Engineer: How does a small helical protein grip a surface of strands and loops where acidic side chains and exposed backbone lie among patches of hydrophobic surface? That is the problem at this site on 4-hydroxy-4-methyl-2-oxoglutarate aldolase from a Gammaproteobacteria bacterium.

The target sequence is: MFKTADLSDQYSDEIAILPQKFNLYGKNKHFCGNIRTVSCYEDNSFVKSILDENGKGMVLVVDGKASMNCALLGDMLADKAQKNEWSGIIVNGCIRDSEMISNIPLGVCALSTHPLKSVKKNIGEKDIEINLFDTIFVPGDFVYVDSDGILLSKFDLLAK

The starting minibinder, of 63 residues, is: MTREERRAELEREIERLQREYRALKGPGNRDESIRRLRQTPEGRRVLADLDQRNADLWEVNAA

Modelled complex:
Amino acid sequence: MFKTADLSDQYSDEIAILPQKFNLYGKNKHFCGNIRTVSCYEDNSFVKSILDENGKGMVLVVDGKASMNCALLGDMLADKAQKNEWSGIIVNGCIRDSEMISNIPLGVCALSTHPLKSVKKNIGEKDIEINLFDTIFVPGDFVYVDSDGILLSKFDLLAK
Amino acid sequence: MTREERRAELEREIERLQREYRALKGPGNRDESIRRLRQTPEGRRVLADLDQRNADLWEVNAA
């Protein structure tokens, strides 16, 4: 089991550390994988469609533009993500159904919660480079999450 | 070529590209390294090749 503090000590010049604190909501408090991305604004259409894909070994990073006006993820999509073997989801925005999500064996972190669902007007982009808090998220790179933070690397830091 | 042979080939290519990246990345953290590599044709090639090989490995692993 990795720890972000240990990875930071060991790989300090090969990682980026996300400066913004995200809250953990899923049952899994440690998760990592290859990055897939979605960019959207108060519309979770592409979040839904990408989570329908096989997610084994993957973490979805959602740039919801830090909107606090609605949720981009609820218990139904989180359950789908777990069933499609996603390692986790990072939401630059809000989630809902947080009590239900806490029982799903999936990594979920987000800025906050909001009870209102987002719309589905099929507006967004997937698998593009995104910037969250001056930190670059490139599809195919690796992300590592625990209760202390979020780290990014061009390489699999857990490979021997 | 089998899926296993393709995976092994991609992993070797990624290891080579990692060495090229480390030779070019210079001081600073990952984001500073990415910005630096983007300033030269050689650095942009290394980043593009890494991105492509990671995508190819994903396809092999997702089959």

Analyst: All structures here are computed, and every outcome rests on a model's rating of the interface, with nothing measured. The binder's first helix lies against target Asp13, Glu14, Lys154 and Phe155. Its second reaches the backbone of target Ile15 and Ile136 and the acids Glu129 and Asp141. Its third meets target Lys154, Phe155 and Met58. Each candidate is built on, and compared with, the best design so far, the incumbent.

Engineer: What does R22K+D51G do?

Analyst: It comes out behind in the prediction. In helix 1, Lys22 keeps the arginine's salt bridge to target Glu14 but loses its close fit there. In helix 3, Gly51 gives up the bridge to target Lys154, and glycine also tends to loosen helices. Either swap could be responsible.

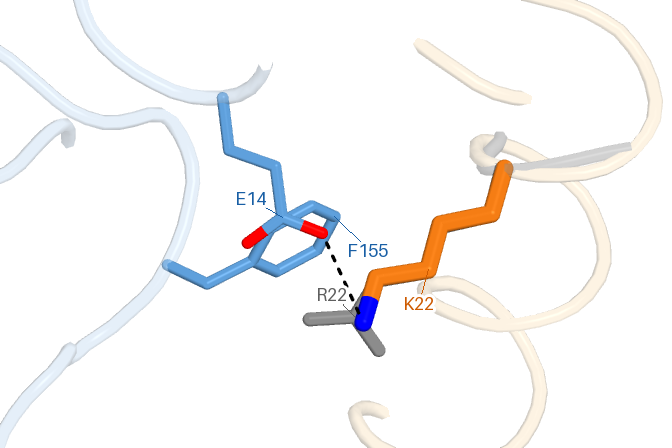
R22K is shown near target Glu14 and Phe155, with the old side chain gray, the new one orange and target residues blue. Each close-up shows one of several predicted models, with close polar atoms joined by dashes; some don't hold up in repeat predictions, and the text doesn't count them.

Engineer: And Q18V+D31W?

Analyst: Predicted binding is far weaker, and the model cannot place the binder reliably. In the incumbent, Gln18 rests on target Phe155, while Asp31 in helix 2 hydrogen-bonds to the backbone of target Ile136. Tryptophan may fit poorly there, but the swaps cannot be separated.

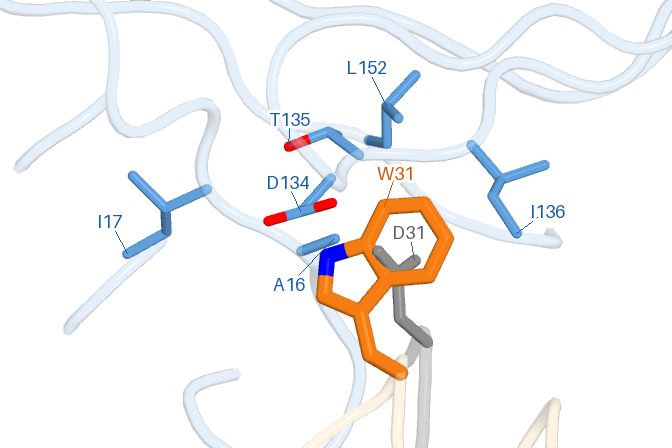
D31W is shown with target Ala16, Asp134, Thr135 and Ile136.

Engineer: How about R16E+A55V?

Analyst: This one comes out ahead in the prediction and becomes the incumbent, so both swaps carry forward. Binder position 16, in helix 1, has no lasting target contact before or after. Val55 in helix 3 grazes target Pro139 and Gly140, and neighbouring binder Asn54 now settles against Gly140. Helix 3 may sit more snugly, though such light contacts explain little.

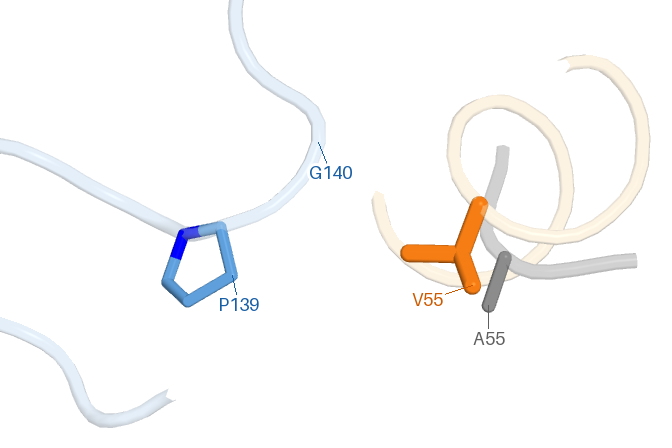
A55V is shown beside target Pro139 and Gly140.

Engineer: What happens with R30I+W58H?

Analyst: It is far less likely to bind, by the model. Arg30 in helix 2 pairs with target Asp141 and hydrogen-bonds to the Ile136 backbone. Isoleucine keeps much of the surrounding packing but can do neither. His58 in helix 3 preserves the tryptophan's contacts with target Asn34, Lys56 and Met58, so position 30 is the likelier cause.

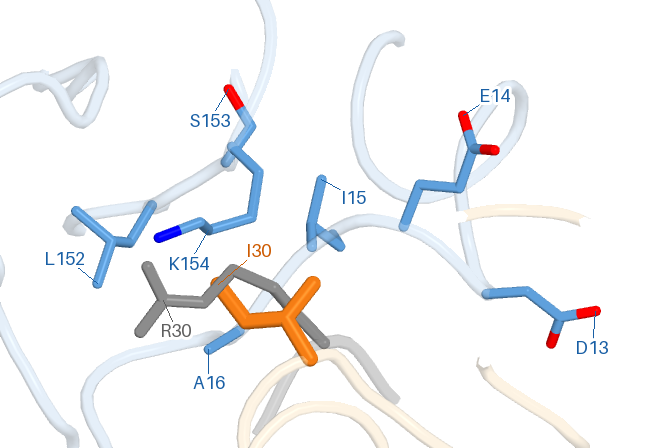
R30I is shown among target Glu14, Ile15, Ala16 and Leu152.

Engineer: What about R30Y+D31Q?

Analyst: That falls far behind in the prediction. Tyr30 hydrogen-bonds to target Asp141, but the salt bridge and the bonds to the Ile15 and Ile136 backbone disappear. Gln31 turns from target Ile136 to the backbone of Asp134, which may leave helix 2 poorly anchored.

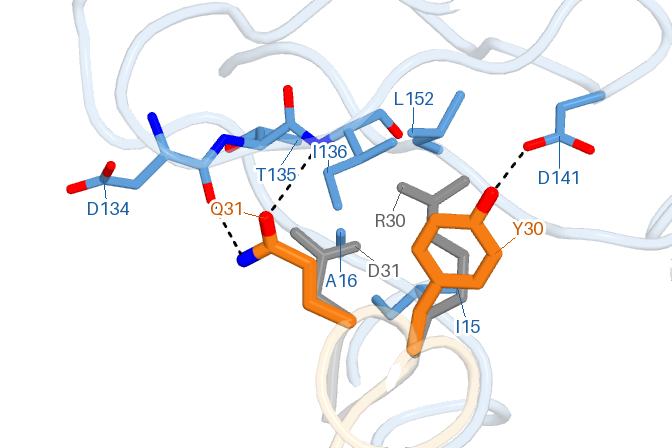
R30Y+D31Q is shown with target Ile15, Asp134, Ile136 and Asp141.

Engineer: And G28R+R30V?

Analyst: Predicted binding is much weaker. Arg28, in a binder loop, only brushes target Asp13, as glycine does. Val30 still lies against target Glu14, Ile15 and Ala16, but loses the arginine's polar bonds and its reach to Leu152, Ser153 and Lys154. Valine is probably too short to span this site.

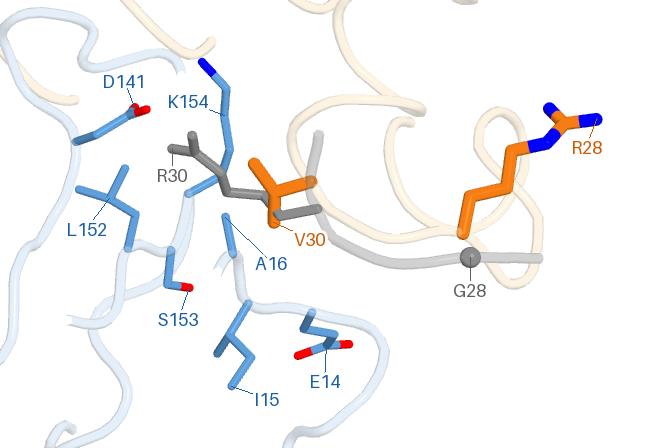
G28R+R30V is shown with target Ile15, Ala16, Asp141 and Leu152.

Engineer: How does R38K+L47V fare?

Analyst: By the model, it is much less likely to bind. Lys38 in helix 2 keeps the charge yet loses the salt bridge to target Glu129, and Val47 in helix 3 loses a faint touch on target Lys154. Binder Lys25 and Asp31 also lose hydrogen bonds to target backbone, suggesting that even conservative swaps can shift the wider interface.

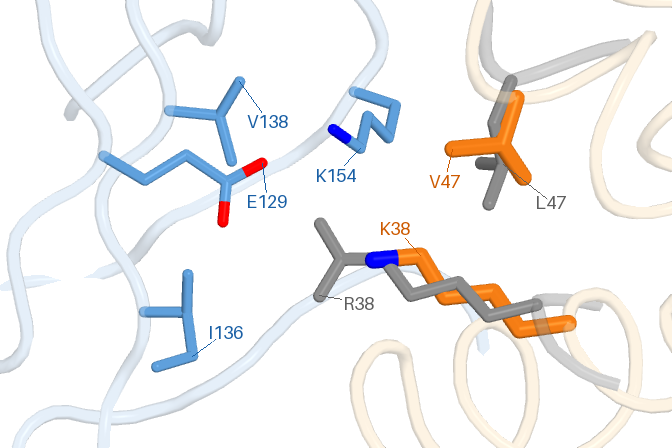
R38K+L47V is shown with target Glu129, Ile136, Val138 and Lys154.

Engineer: What comes of S33H+A62W?

Analyst: It lands far behind in the prediction, without a dependable placement. The incumbent's Ser33, in helix 2, has no stable target contact, while Ala62, ending helix 3, bonds through its backbone to target Asn54. Added bulk may interfere, but the contacts do not establish why.

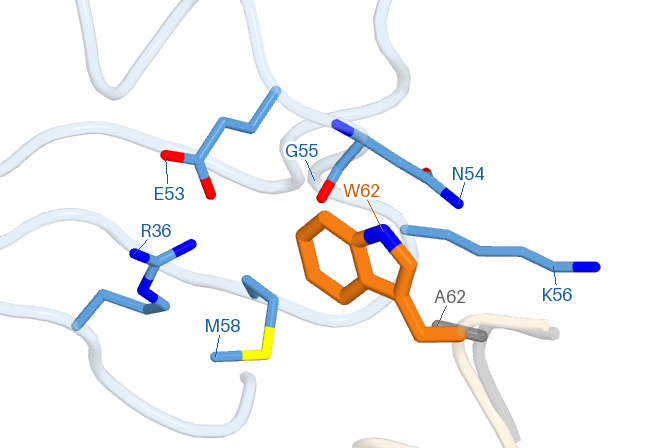
A62W is overlaid on the earlier design's pose near target Arg36, Asn54 and Lys56.

Engineer: And Y21I+D31R?

Analyst: Predicted binding is far weaker, and the binder's position is again uncertain. The swaps remove both the helix 1 ring that lies on target Lys154 and Phe155 and the aspartate that holds target Ile136. Neither can be blamed alone.

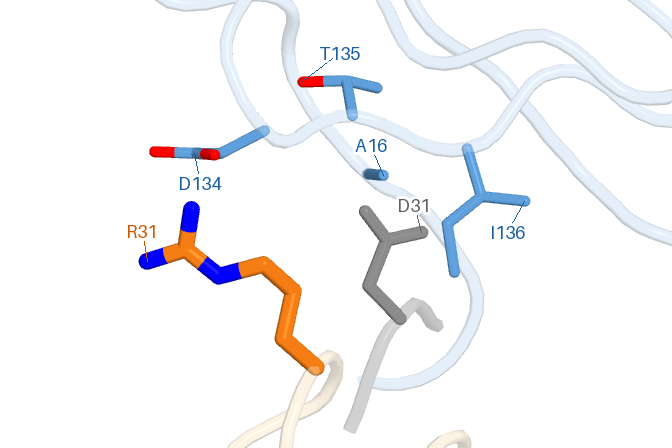
D31R is overlaid on the earlier design's pose beside target Ala16, Asp134, Thr135 and Ile136.

Engineer: What does R30I+R38L give?

Analyst: A candidate far less likely to bind, by the model, which finds no convincing arrangement for it. Hydrophobic side chains replace the arginines that pair with target Asp141 and Glu129, plausibly leaving helix 2 ill matched to this acidic stretch.

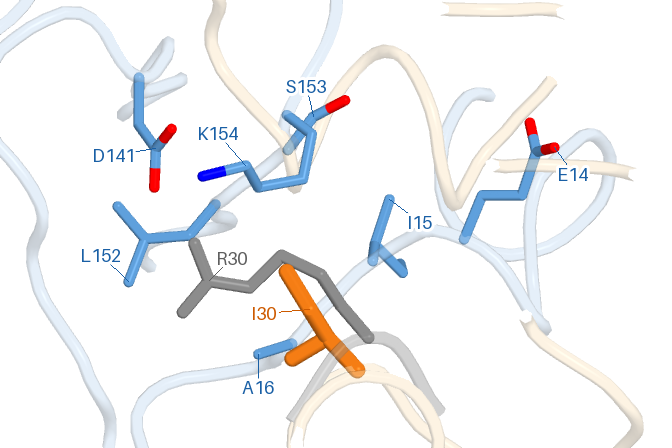
R30I is overlaid on the earlier design's pose among target Ile15, Asp141 and Leu152.

Engineer: How about R30F+D31S?

Analyst: It comes out far behind in the prediction. Phe30 covers the same target residues as arginine but makes none of its polar bonds. Ser31 lets go of target Ile136 and only skims Asp134. Covering this surface is apparently insufficient without hydrogen bonds.

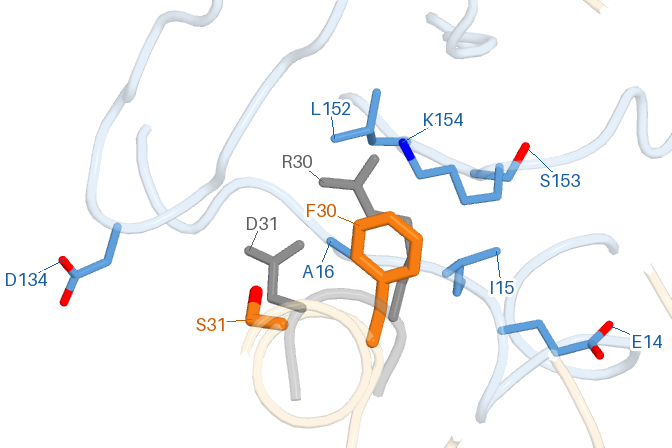
R30F+D31S is shown with target Ile15, Ala16, Asp134 and Leu152.

Engineer: And Y21W+R22K?

Analyst: Predicted binding is about level, so the incumbent stays. Trp21 keeps a ring against target Lys154 and Phe155 and adds a hydrogen bond to Glu14, while Lys22 loses the salt bridge to that same glutamate. The gain and loss may cancel.

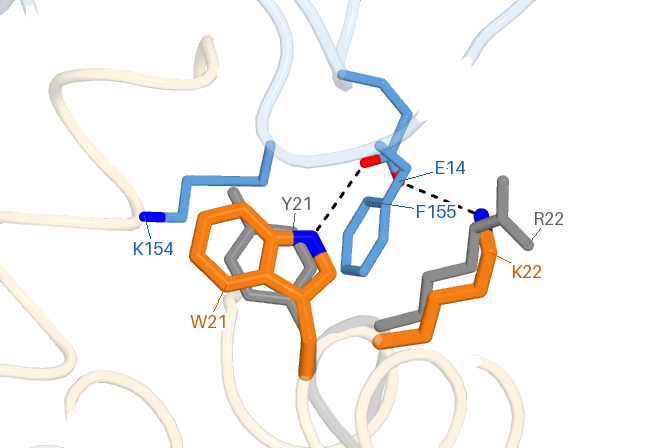
Y21W+R22K is shown beside target Glu14, Lys154 and Phe155.

Engineer: What happens with N29T+D51Y?

Analyst: The model makes it much less likely to bind. Binder loop position 29 touches the target only lightly either way. Tyr51 gains contacts with target Asp127 and Pro139 but gives up the salt bridge to Lys154, and binder Asn54 loses its bond to that lysine's backbone. Those losses may outweigh removing a negative charge near target Asp141.

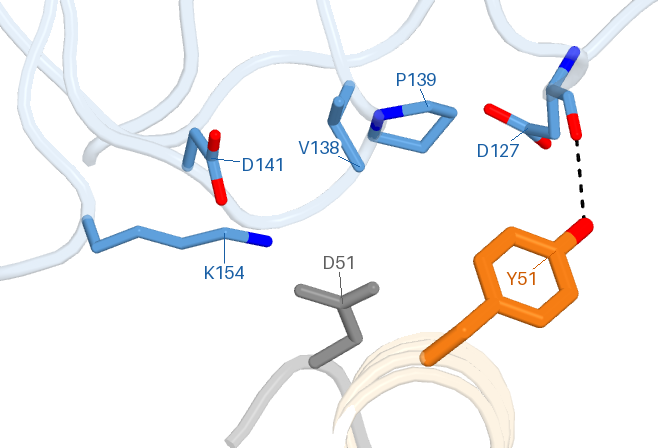
D51Y is shown with target Asp127, Pro139, Asp141 and Lys154.

Engineer: What about R22H+R30F?

Analyst: Predicted binding is much weaker. His22 trades the salt bridge with target Glu14 for a hydrogen bond and packing, and Phe30 again makes no polar bonds. Binder Lys25 and Asp31 also lose their bonds to target Asp13 and Ile136, respectively, so the polar network seems to loosen across both helices.

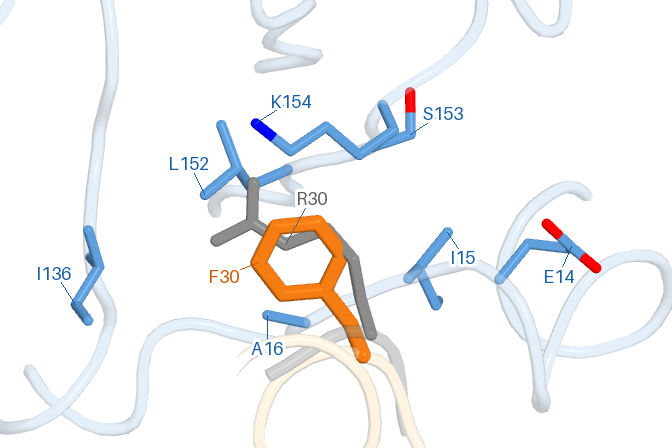
R30F is shown among target Ile15, Ala16, Ile136 and Leu152.

Engineer: And Y21F+W58I?

Analyst: This candidate comes out behind in the prediction. Phe21 retains the tyrosine's contacts. Ile58 stays against target Asn34 and Met58 and reaches Gly140, but loses the hydrogen bond to the Lys56 backbone, while binder Asn54 loses its bond to target Lys154. That points tentatively to helix 3.

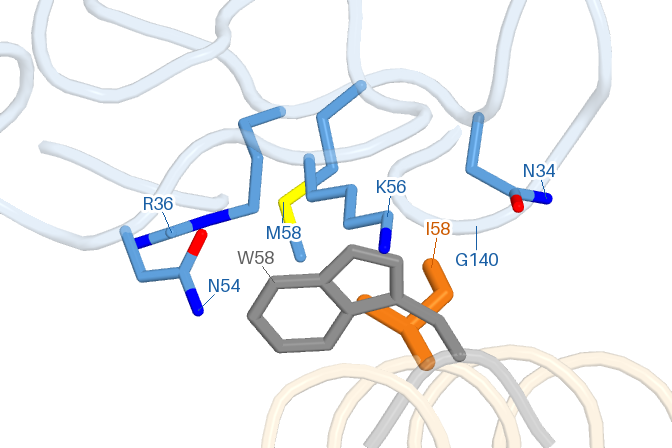
W58I is shown with target Asn34, Lys56, Met58 and Gly140.

Engineer: How does L50A+W58R fare?

Analyst: Predicted binding is far stronger, and both swaps pass into the new incumbent. Arg58 lies along target Asn34, Arg36 and Met58 and hydrogen-bonds to Asn34 and the Ile35 backbone, despite the like charge of Arg36. Ala50 in helix 3 still touches target Phe155, which binder Ile14 and Leu17 now reach too. The smaller side chain may let helix 1 close around that ring, though neither swap earns the credit alone.

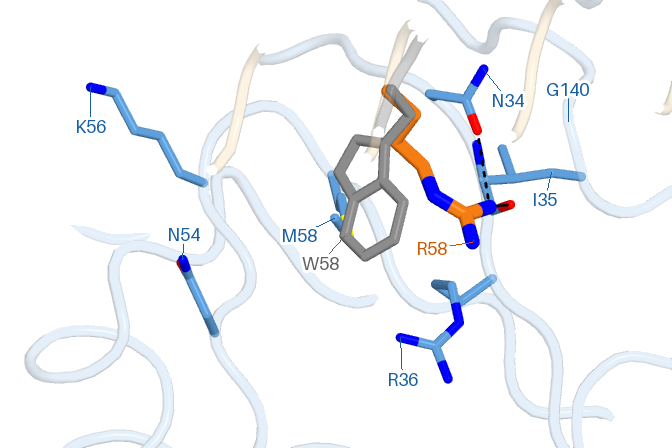
W58R is shown with target Asn34, Ile35, Arg36 and Met58.

Engineer: What does R30Y+R58W do?

Analyst: It drops far behind in the prediction. Trp58 loses the hydrogen bonds to target Asn34 and Ile35. Tyr30 keeps the backbone bonds to target Ile15 and Ile136 but exchanges the Asp141 salt bridge for a hydrogen bond, and binder Asp31 and Ile34 lose packing. Both sites may contribute.

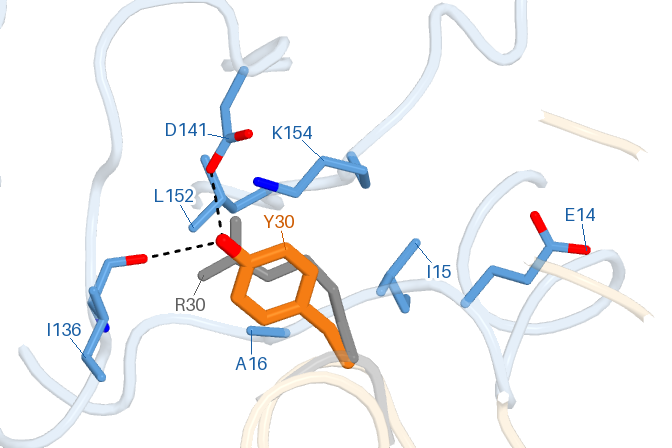
R30Y is shown among target Ile15, Ile136, Asp141 and Leu152.

Engineer: And R30Y+D31R?

Analyst: It is about as likely to bind, by the model, so the incumbent stays. Tyr30 hydrogen-bonds to target Ile15 and Asp141. Arg31 leaves target Ile136, rests on Ala16, and bonds to Thr135 and the backbone of Ile17 and Asp134. These new bonds may offset the loss of Arg30. Both swaps also appear in candidates that fall far behind, so their effects seem to depend on the rest of the binder.

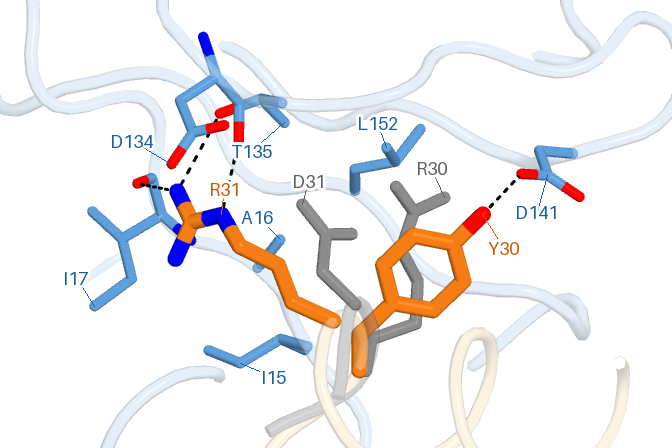
R30Y+D31R is shown with target Ile15, Ile17, Asp134, Thr135 and Asp141.

Engineer: Which design is best overall?

Analyst: The one carrying R16E+L50A+A55V+W58R, with a confidently modelled interface and far stronger predicted binding than the start.

Its sequence is: MTREERRAELEREIEELQREYRALKGPGNRDESIRRLRQTPEGRRVLADADQRNVDLREVNAA

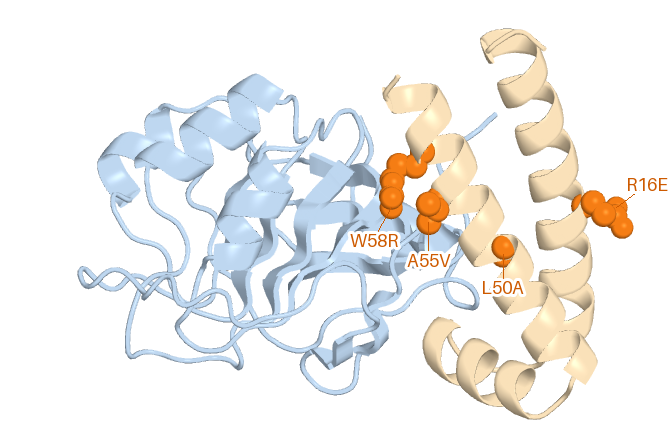
The whole final complex is shown with the target pale blue, the binder pale orange and side chains that differ from the start as orange spheres.

Engineer: What does this target want from a binder?

Analyst: The predictions favor long side chains that lie along the surface and end in hydrogen bonds to its backbone or acids. In helix 2, that means Arg30 reaching target Ile136 and Asp141, supported by Asp31 and by Arg38 paired with target Glu129. Tyr30 with Arg31 is a comparable alternative. In helix 3, they favor Arg58 at target Asn34 and Ile35 together with a small Ala50, while binder Asp51 and Asn54 hold target Lys154. In helix 1, they favor an aromatic residue at 21, with Ile14, Leu17 and Gln18 around target Phe155, and positive charges at 22 and 25 facing target Glu14 and Asp13.

They disfavor purely hydrophobic residues at binder position 30, giving up the salt bridges at 38 or 51, and possibly bulk at 33 or 62. Because every candidate combines swaps, each preference at a single position remains an inference.